Antibody Fv designs against cytochrome b5

Target, cytochrome b5 from Flammeovirga: MEKITRSQLSLRNGQDKEEIWVAFEGKVYDMSNSRLWKNGKHYEHWAGQDLTPEMKDAPHTAFVFDKFDPIGELVD

Starting Fv, with heavy (HC) and light (LC) chains each numbered sequentially: VH: EVQLVESGGGLVQPGGSLRLSCAASGFDLLDYAIHWVRQAPGKGLEWVAYISTEFDITSYADSVKGRFTISADTSKNTAYLQMNSLRAEDTAVYYCAREPLSMVAPHAYRLTYWGQGTLVTVSS VL: DIQMTQSPSSLSASVGDRVTITCRASQSIGNYLAWYQQKPGKAPKLLIYSASRLQSGVPSRFSGSRSGTDFTLTISSLQPEDFATYYCQQFYSPFIYTFGQGTKVEIK

Predicted complex (target, then binder):
Amino acid sequence: MEKITRSQLSLRNGQDKEEIWVAFEGKVYDMSNSRLWKNGKHYEHWAGQDLTPEMKDAPHTAFVFDKFDPIGELVD
Amino acid sequence: EVQLVESGGGLVQPGGSLRLSCAASGFDLLDYAIHWVRQAPGKGLEWVAYISTEFDITSYADSVKGRFTISADTSKNTAYLQMNSLRAEDTAVYYCAREPLSMVAPHAYRLTYWGQGTLVTVSS
Amino acid sequence: DIQMTQSPSSLSASVGDRVTITCRASQSIGNYLAWYQQKPGKAPKLLIYSASRLQSGVPSRFSGSRSGTDFTLTISSLQPEDFATYYCQQFYSPFIYTFGQGTKVEIK
């Protein structure tokens, strides 16, 4: 599995680069085709980050991510 | 204006089939989950089925699994409930309702808009 | 499956009364509970979501609270238009969305 640094992740917010990537529980996911992440933003939250703290309390989010193949592992 | 309009209810014999429609307007079906909720005469609400096209998820109450199929046609902005092998206990008003999609708390987890309902009567 | 048990099944009250309706979950569901009002012949109307958040357009006399697995809907001063049936619904279980059996509030 590809290793993705926080610096590489941070550019994929749909603004600095067109890609829209989100990290959750140590894995990085490509949300570029997601309607929820249009323009890199989902409600008050920007892509290009590890959003585990913002998502862990949402009871269905882990099951949603199970529908996607991660593109890499988040590393320093 | 947000609207959900159910149609396709009617009288059907046991073992028969019906397809209900939930036509959405004022919003894109792709941005929401659609639920079917039914209410038998004089009884409480019973959740029946769920679909979210964005998440590619469907789910069903145990009482209807294997007999009912929920689907959506995003080009028509419409959700459907195909009901097969109908039984007398399926007699109810059927509502469709929408839930906002979210991957973060607290922005979902509620049925914000409901249709008017369509009556299904299963009787000989 | 998560079972939602409402109490009481029905109650009688007068205009101006404080009314309390309880919904108990069979397991922990966090704050993932909504309350609905339904009048005869009408679709349900959302009152409260996330246990205590008031839906836009709902009068402030309605409030919700949680203690563990017990959830409470309170109407601080019952109005004539509040005579209805009230339902709770849990949103915690992965893609299964159980309702309570309902509580009918009638005029005394």

All structures and binding outcomes here were computed predictions, not measurements.

1. The replacements were HC S to Q at position 102 and HC Y to V at position 109. The serine had touched target Y43, and the tyrosine target P59 and H60. Once they were introduced, predicted binding weakened sharply relative to the start. HC Q102 still met target Y43, but HC V109 made no lasting contact and HC M103 lost its hold on target T61. Either loss could have contributed.

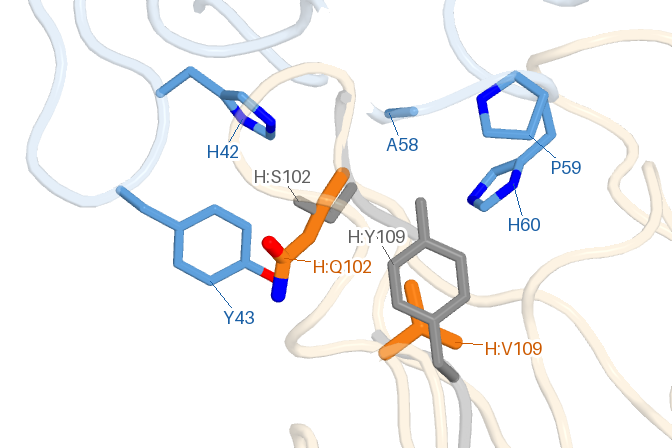
HC S to Q at 102 and Y to V at 109 near target Y43, P59 and H60, with old side chains gray, new ones orange and target residues blue. The close-ups each come from a single predicted structure, whose polar contacts are dashed; the discussion ignores those that don't recur across predictions.

2. HC F to M at position 55 came with HC L to V at position 101. Both old residues had rested on target L36, the phenylalanine also on target V64. The model indicated impaired binding. HC V101 kept its contact, while HC M55 left target L36 for H60 and F63, retaining V64. Neighboring HC E54 and D56 each lost a hydrogen bond, suggesting a disturbed loop.

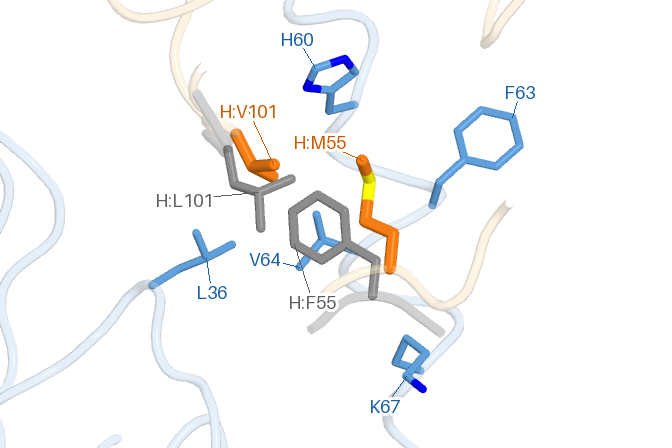
HC F to M at 55 and L to V at 101, with target L36, F63 and V64.

3. This design combined HC F to R at position 55 with HC D to N at position 56. The ring had covered target L36 and V64, and the aspartate's backbone had hydrogen-bonded to target K67. The takeaway was much poorer predicted binding. The binder could not be placed reliably, so contacts offered no explanation, though a charge would plausibly suit that hydrophobic patch badly.

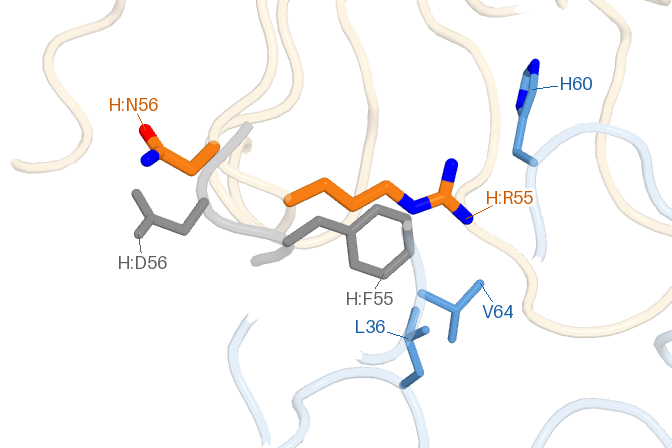
HC F to R at 55 and D to N at 56, with target L36, H60 and V64.

4. HC F to V at position 55 accompanied LC Y to N at position 97. The phenylalanine had touched target L36 and V64, the tyrosine target H60. Built into the best design so far, the pair greatly loosened modelled binding. HC V55 traded target L36 for F63, and LC N97 fell out of contact. Both side chains were probably too short to stand in for the rings.

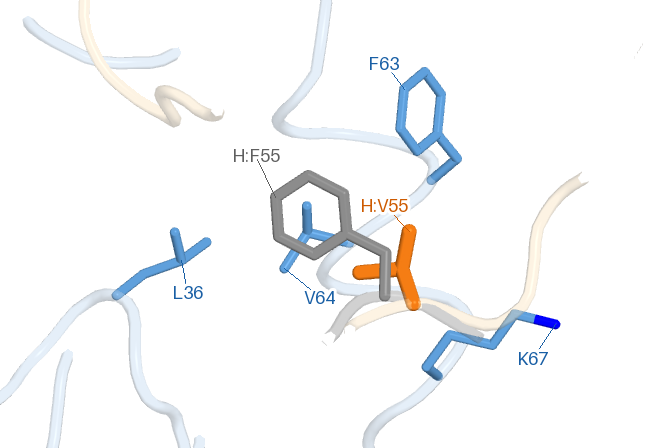
HC F to V at 55, with target L36, F63 and V64.

5. Next came HC D to W at position 31 and HC Y to I at position 109. The aspartate had formed a salt bridge with target R35, and the tyrosine had lain against target P59 and H60. With both introduced, the predicted interaction weakened greatly. HC W31 merely leaned on target R35, and HC I109 reached only target H60. Packing probably could not replace the charge pair.

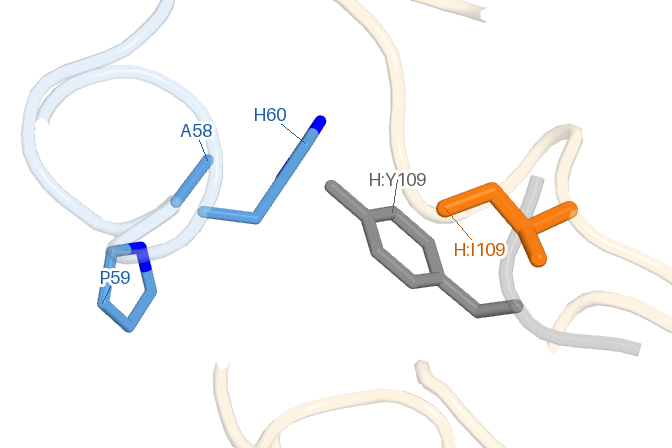
HC Y to I at 109, with target A58, P59 and H60.

6. HC L to Y at position 30 was paired with HC Y to R at position 109. The leucine had contacted target R35, the tyrosine target P59 and H60. The model returned severely impaired binding. HC Y30 only grazed target R35, as HC R109 did target H60, suggesting poorer packing at both sites.

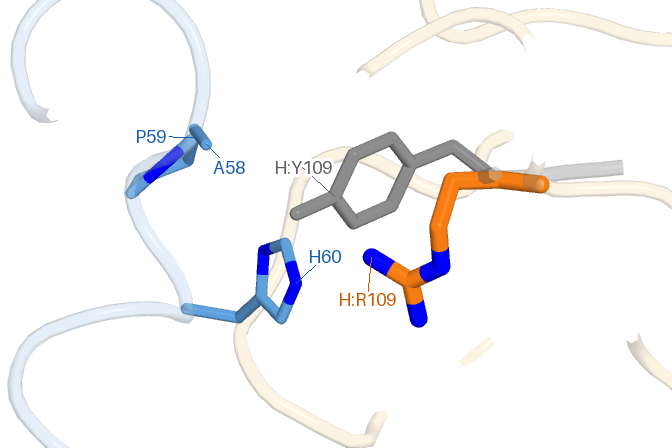
HC Y to R at 109, with target A58, P59 and H60.

7. The replacements were HC Y to E at position 109 and LC Y to D at position 92. Both tyrosines had contacted target P59 and H60. On balance, predicted binding held steady, and the starting design was retained. HC E109 still touched target P59, LC D92 kept the backbone hydrogen bond to target H60, and HC A105 and LC Y32 gained packing against target D57. These contacts may have made the rings dispensable.

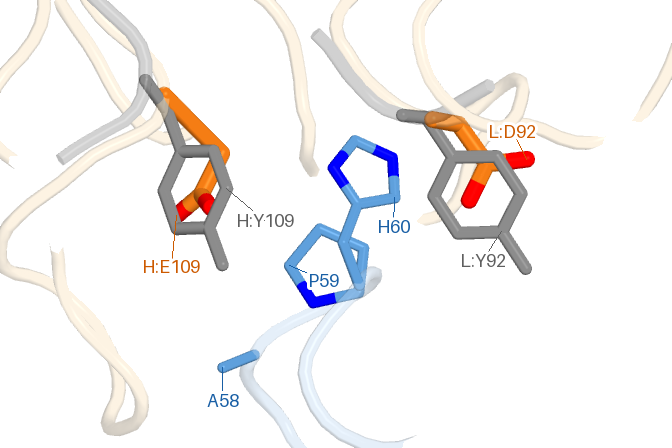
HC Y to E at 109 and LC Y to D at 92, with target P59 and H60.

8. HC D to W at position 56 came with HC M to T at position 103. The aspartate's backbone had bonded to target K67. The methionine had nestled among target M31, L36, W37, T61 and F65, its backbone bonding to target H42 and T61. Placed in the best design so far, the pair loosened predicted binding drastically. No dependable pose emerged, but short, polar threonine seemed unlikely to fill that largely hydrophobic pocket.

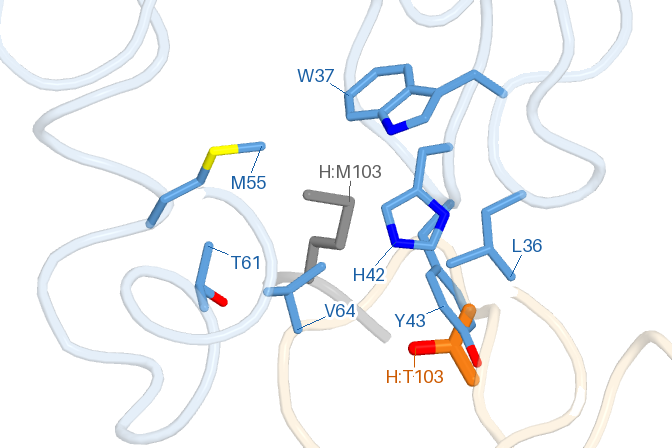
HC M to T at 103, overlaid on the earlier pose, with target L36, W37, H42 and T61.

9. This design carried HC S to T at position 102 and LC Y to N at position 97, where the old residues had touched target Y43 and H60, respectively. Once both were in, the computed interaction became far weaker. HC T102 added hydrogen bonds to target H42 and H60, while LC N97 again made no stable contact. Design 4 shared that LC replacement, casting suspicion on the missing tyrosine.

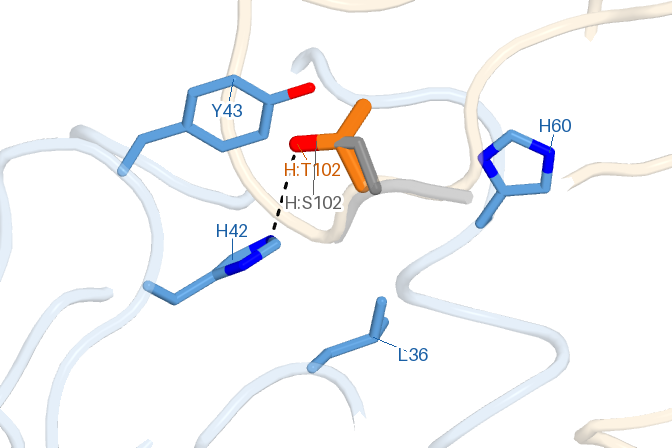
HC S to T at 102, with target H42, Y43 and H60.

10. LC P to N at position 94 accompanied LC F to Q at position 95. Both old residues had met target F63, the phenylalanine also target H60. Model output showed heavily impaired binding. LC N94 disengaged, LC Q95 kept only target F63, and LC F91 lost its backbone bond to target H60. Polar amides probably matched this aromatic surface poorly, and removing proline may have relaxed the loop.

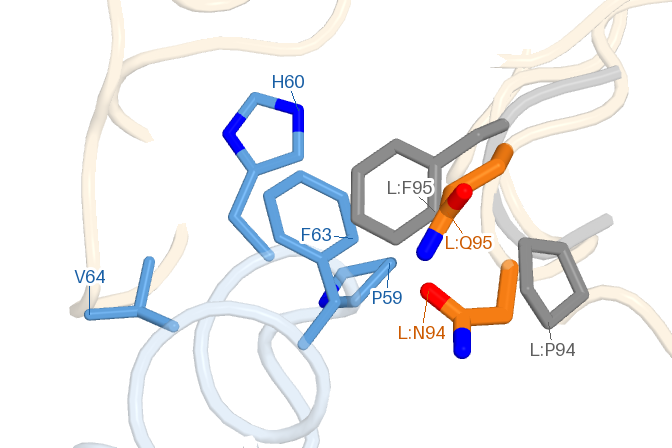
LC P to N at 94 and F to Q at 95, with target H60 and F63.

11. Next came HC L to W at position 30 and HC V to F at position 104. The leucine had touched target R35, the valine target H42, H45 and M55. The upshot was improved predicted binding, and this became the best design so far. HC W30 stayed against target R35, while HC F104 kept the valine's partners and added target W37 and E54. The ring likely filled the pocket better, although the tryptophan may also have helped.

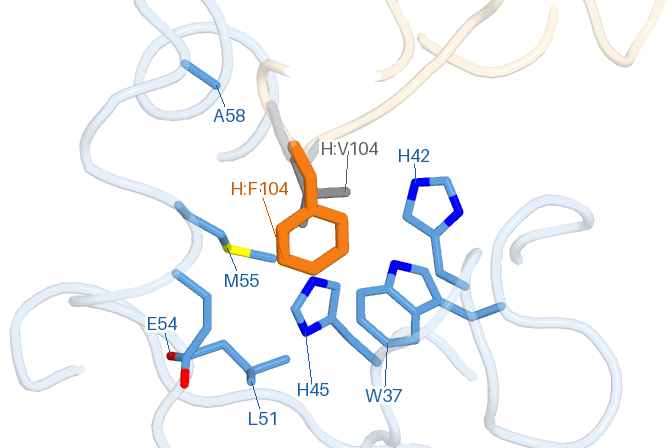
HC V to F at 104, with target W37, H42, H45, E54 and M55.

12. HC F to W at position 55 was paired with HC P to D at position 100. The phenylalanine had covered target L36 and V64, while the proline had only brushed target Y43. Added to the best design so far, they tightened predicted binding and were carried forward. Both kept the same partners, and LC F95 lost target F63, so the contacts did not explain the gain. A broader ring may have covered the hydrophobic patch more fully.

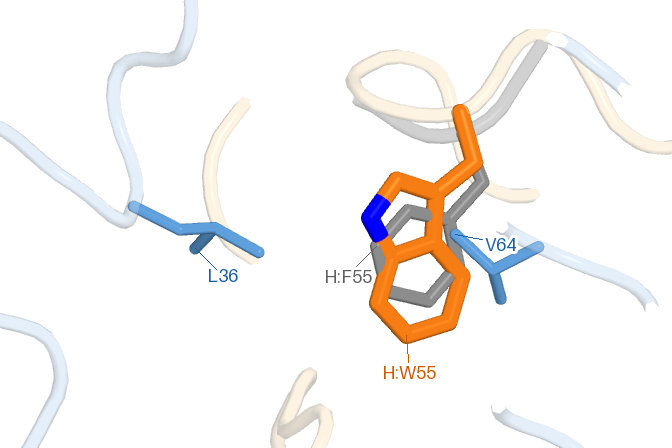
HC F to W at 55, with target L36 and V64.

13. The replacements were HC D to G at position 28 and LC S to R at position 93. The aspartate had formed a salt bridge with target R35, and the serine's backbone had bonded to target H60. After their introduction, the predicted interaction weakened relative to design 12. Neither new residue engaged the target consistently, and the lost polar contacts were the likely cause.

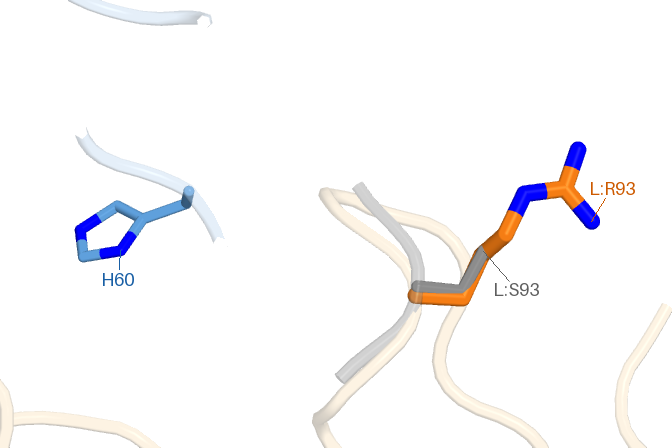
LC S to R at 93, with target H60.

14. HC D to R at position 31 came with HC Y to F at position 109. The aspartate had paired with target R35. The tyrosine had lain along target A58, P59 and H60, hydrogen-bonding to the histidine's backbone. The model reported greatly impaired binding. The pose shifted: HC R31 bonded to the backbone of target K38 and N39, HC F109 scarcely reached target H60, and HC D28 lost its salt bridge. Repulsion from target R35 and the missing hydroxyl were both plausible causes.

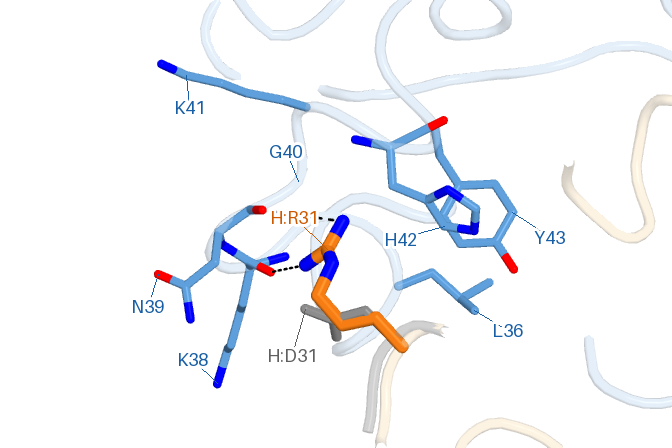
HC D to R at 31, with the old binder overlaid on the new pose, near target K38 and N39.

15. This design combined HC E to Y at position 54 with HC L to I at position 101. Both old residues had touched target L36, and the glutamate had hydrogen-bonded to target S34 and the backbone of target R35. In short, predicted binding deteriorated badly. HC Y54 lost the bond to target R35, but both positions kept their other partners. So small a change hardly explained the drop, though losing an acid near that arginine may have mattered.

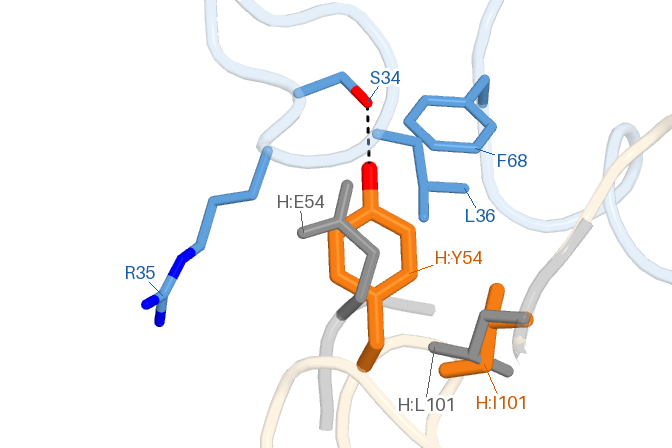
HC E to Y at 54 and L to I at 101, with target S34, R35 and L36.

16. HC P to E at position 106 accompanied HC T to A at position 112. Neither old residue, both in CDR-H3, had made sustained target contact. Engineered into the best design so far, the pair tightened modelled binding and was kept. The new residues also stayed off the target, but HC L101 gained a backbone hydrogen bond to target Y43, while HC Y109 lost target A58. An indirect effect on loop shape seemed plausible.

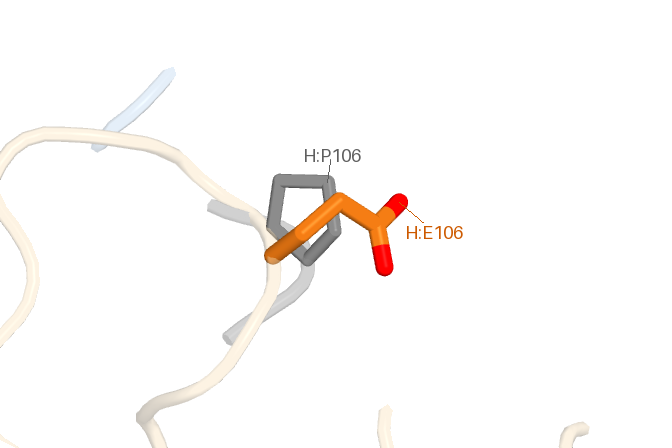
HC P to E at 106, with no target residue near enough to draw.

17. HC W to K at position 30 was paired with LC F to L at position 91. The tryptophan had rested on target R35, and the phenylalanine's backbone had bonded to target H60. With both introduced, the predicted interaction was about unchanged, and neither was adopted. HC K30 lay against target R35 despite their like charges. LC L91 preserved the backbone bond, which apparently needed no ring.

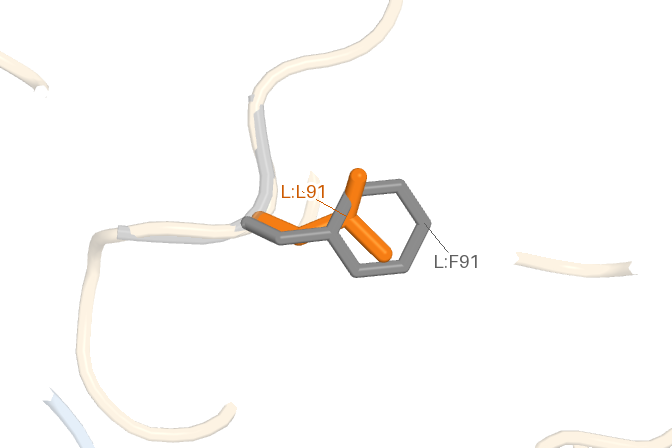
LC F to L at 91, with no target residue near enough to draw.

Design 16 was the best overall, with a confidently modelled interface and far better predicted binding than the start. Its replacements were all in HC: L to W at position 30, F to W at 55, P to D at 100, V to F at 104, P to E at 106 and T to A at 112.

Final sequence: VH: EVQLVESGGGLVQPGGSLRLSCAASGFDLWDYAIHWVRQAPGKGLEWVAYISTEWDITSYADSVKGRFTISADTSKNTAYLQMNSLRAEDTAVYYCAREDLSMFAEHAYRLAYWGQGTLVTVSS VL: DIQMTQSPSSLSASVGDRVTITCRASQSIGNYLAWYQQKPGKAPKLLIYSASRLQSGVPSRFSGSRSGTDFTLTISSLQPEDFATYYCQQFYSPFIYTFGQGTKVEIK

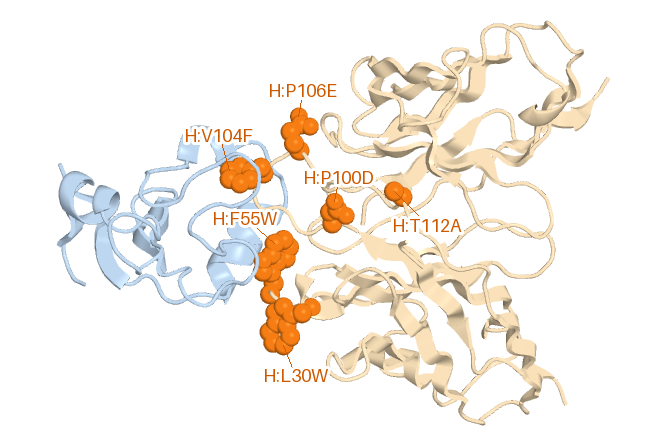
The whole final complex, with the target pale blue, the binder pale orange and side chains differing from the start as orange spheres.

Because replacements came in pairs, preferences at single positions remained inferences. The predictions favored large hydrophobic side chains at the core: HC M103 and F104 in the pocket around target W37, H42 and M55, and an aromatic at HC 55 over target L36 and V64. Around target R35 they favored the acids HC D28, D31 and E54, while HC 30 accepted tryptophan or lysine. Along target P59, H60 and F63 they favored keeping LC P94, F95 and Y97, the backbone bonds from LC 91 to 93, and tyrosine at HC 109, where only glutamate appeared in a design that held level. Predicted binding fell in designs that shortened HC M103, removed the ring at HC 55 or LC 97, or gave up an acid near target R35.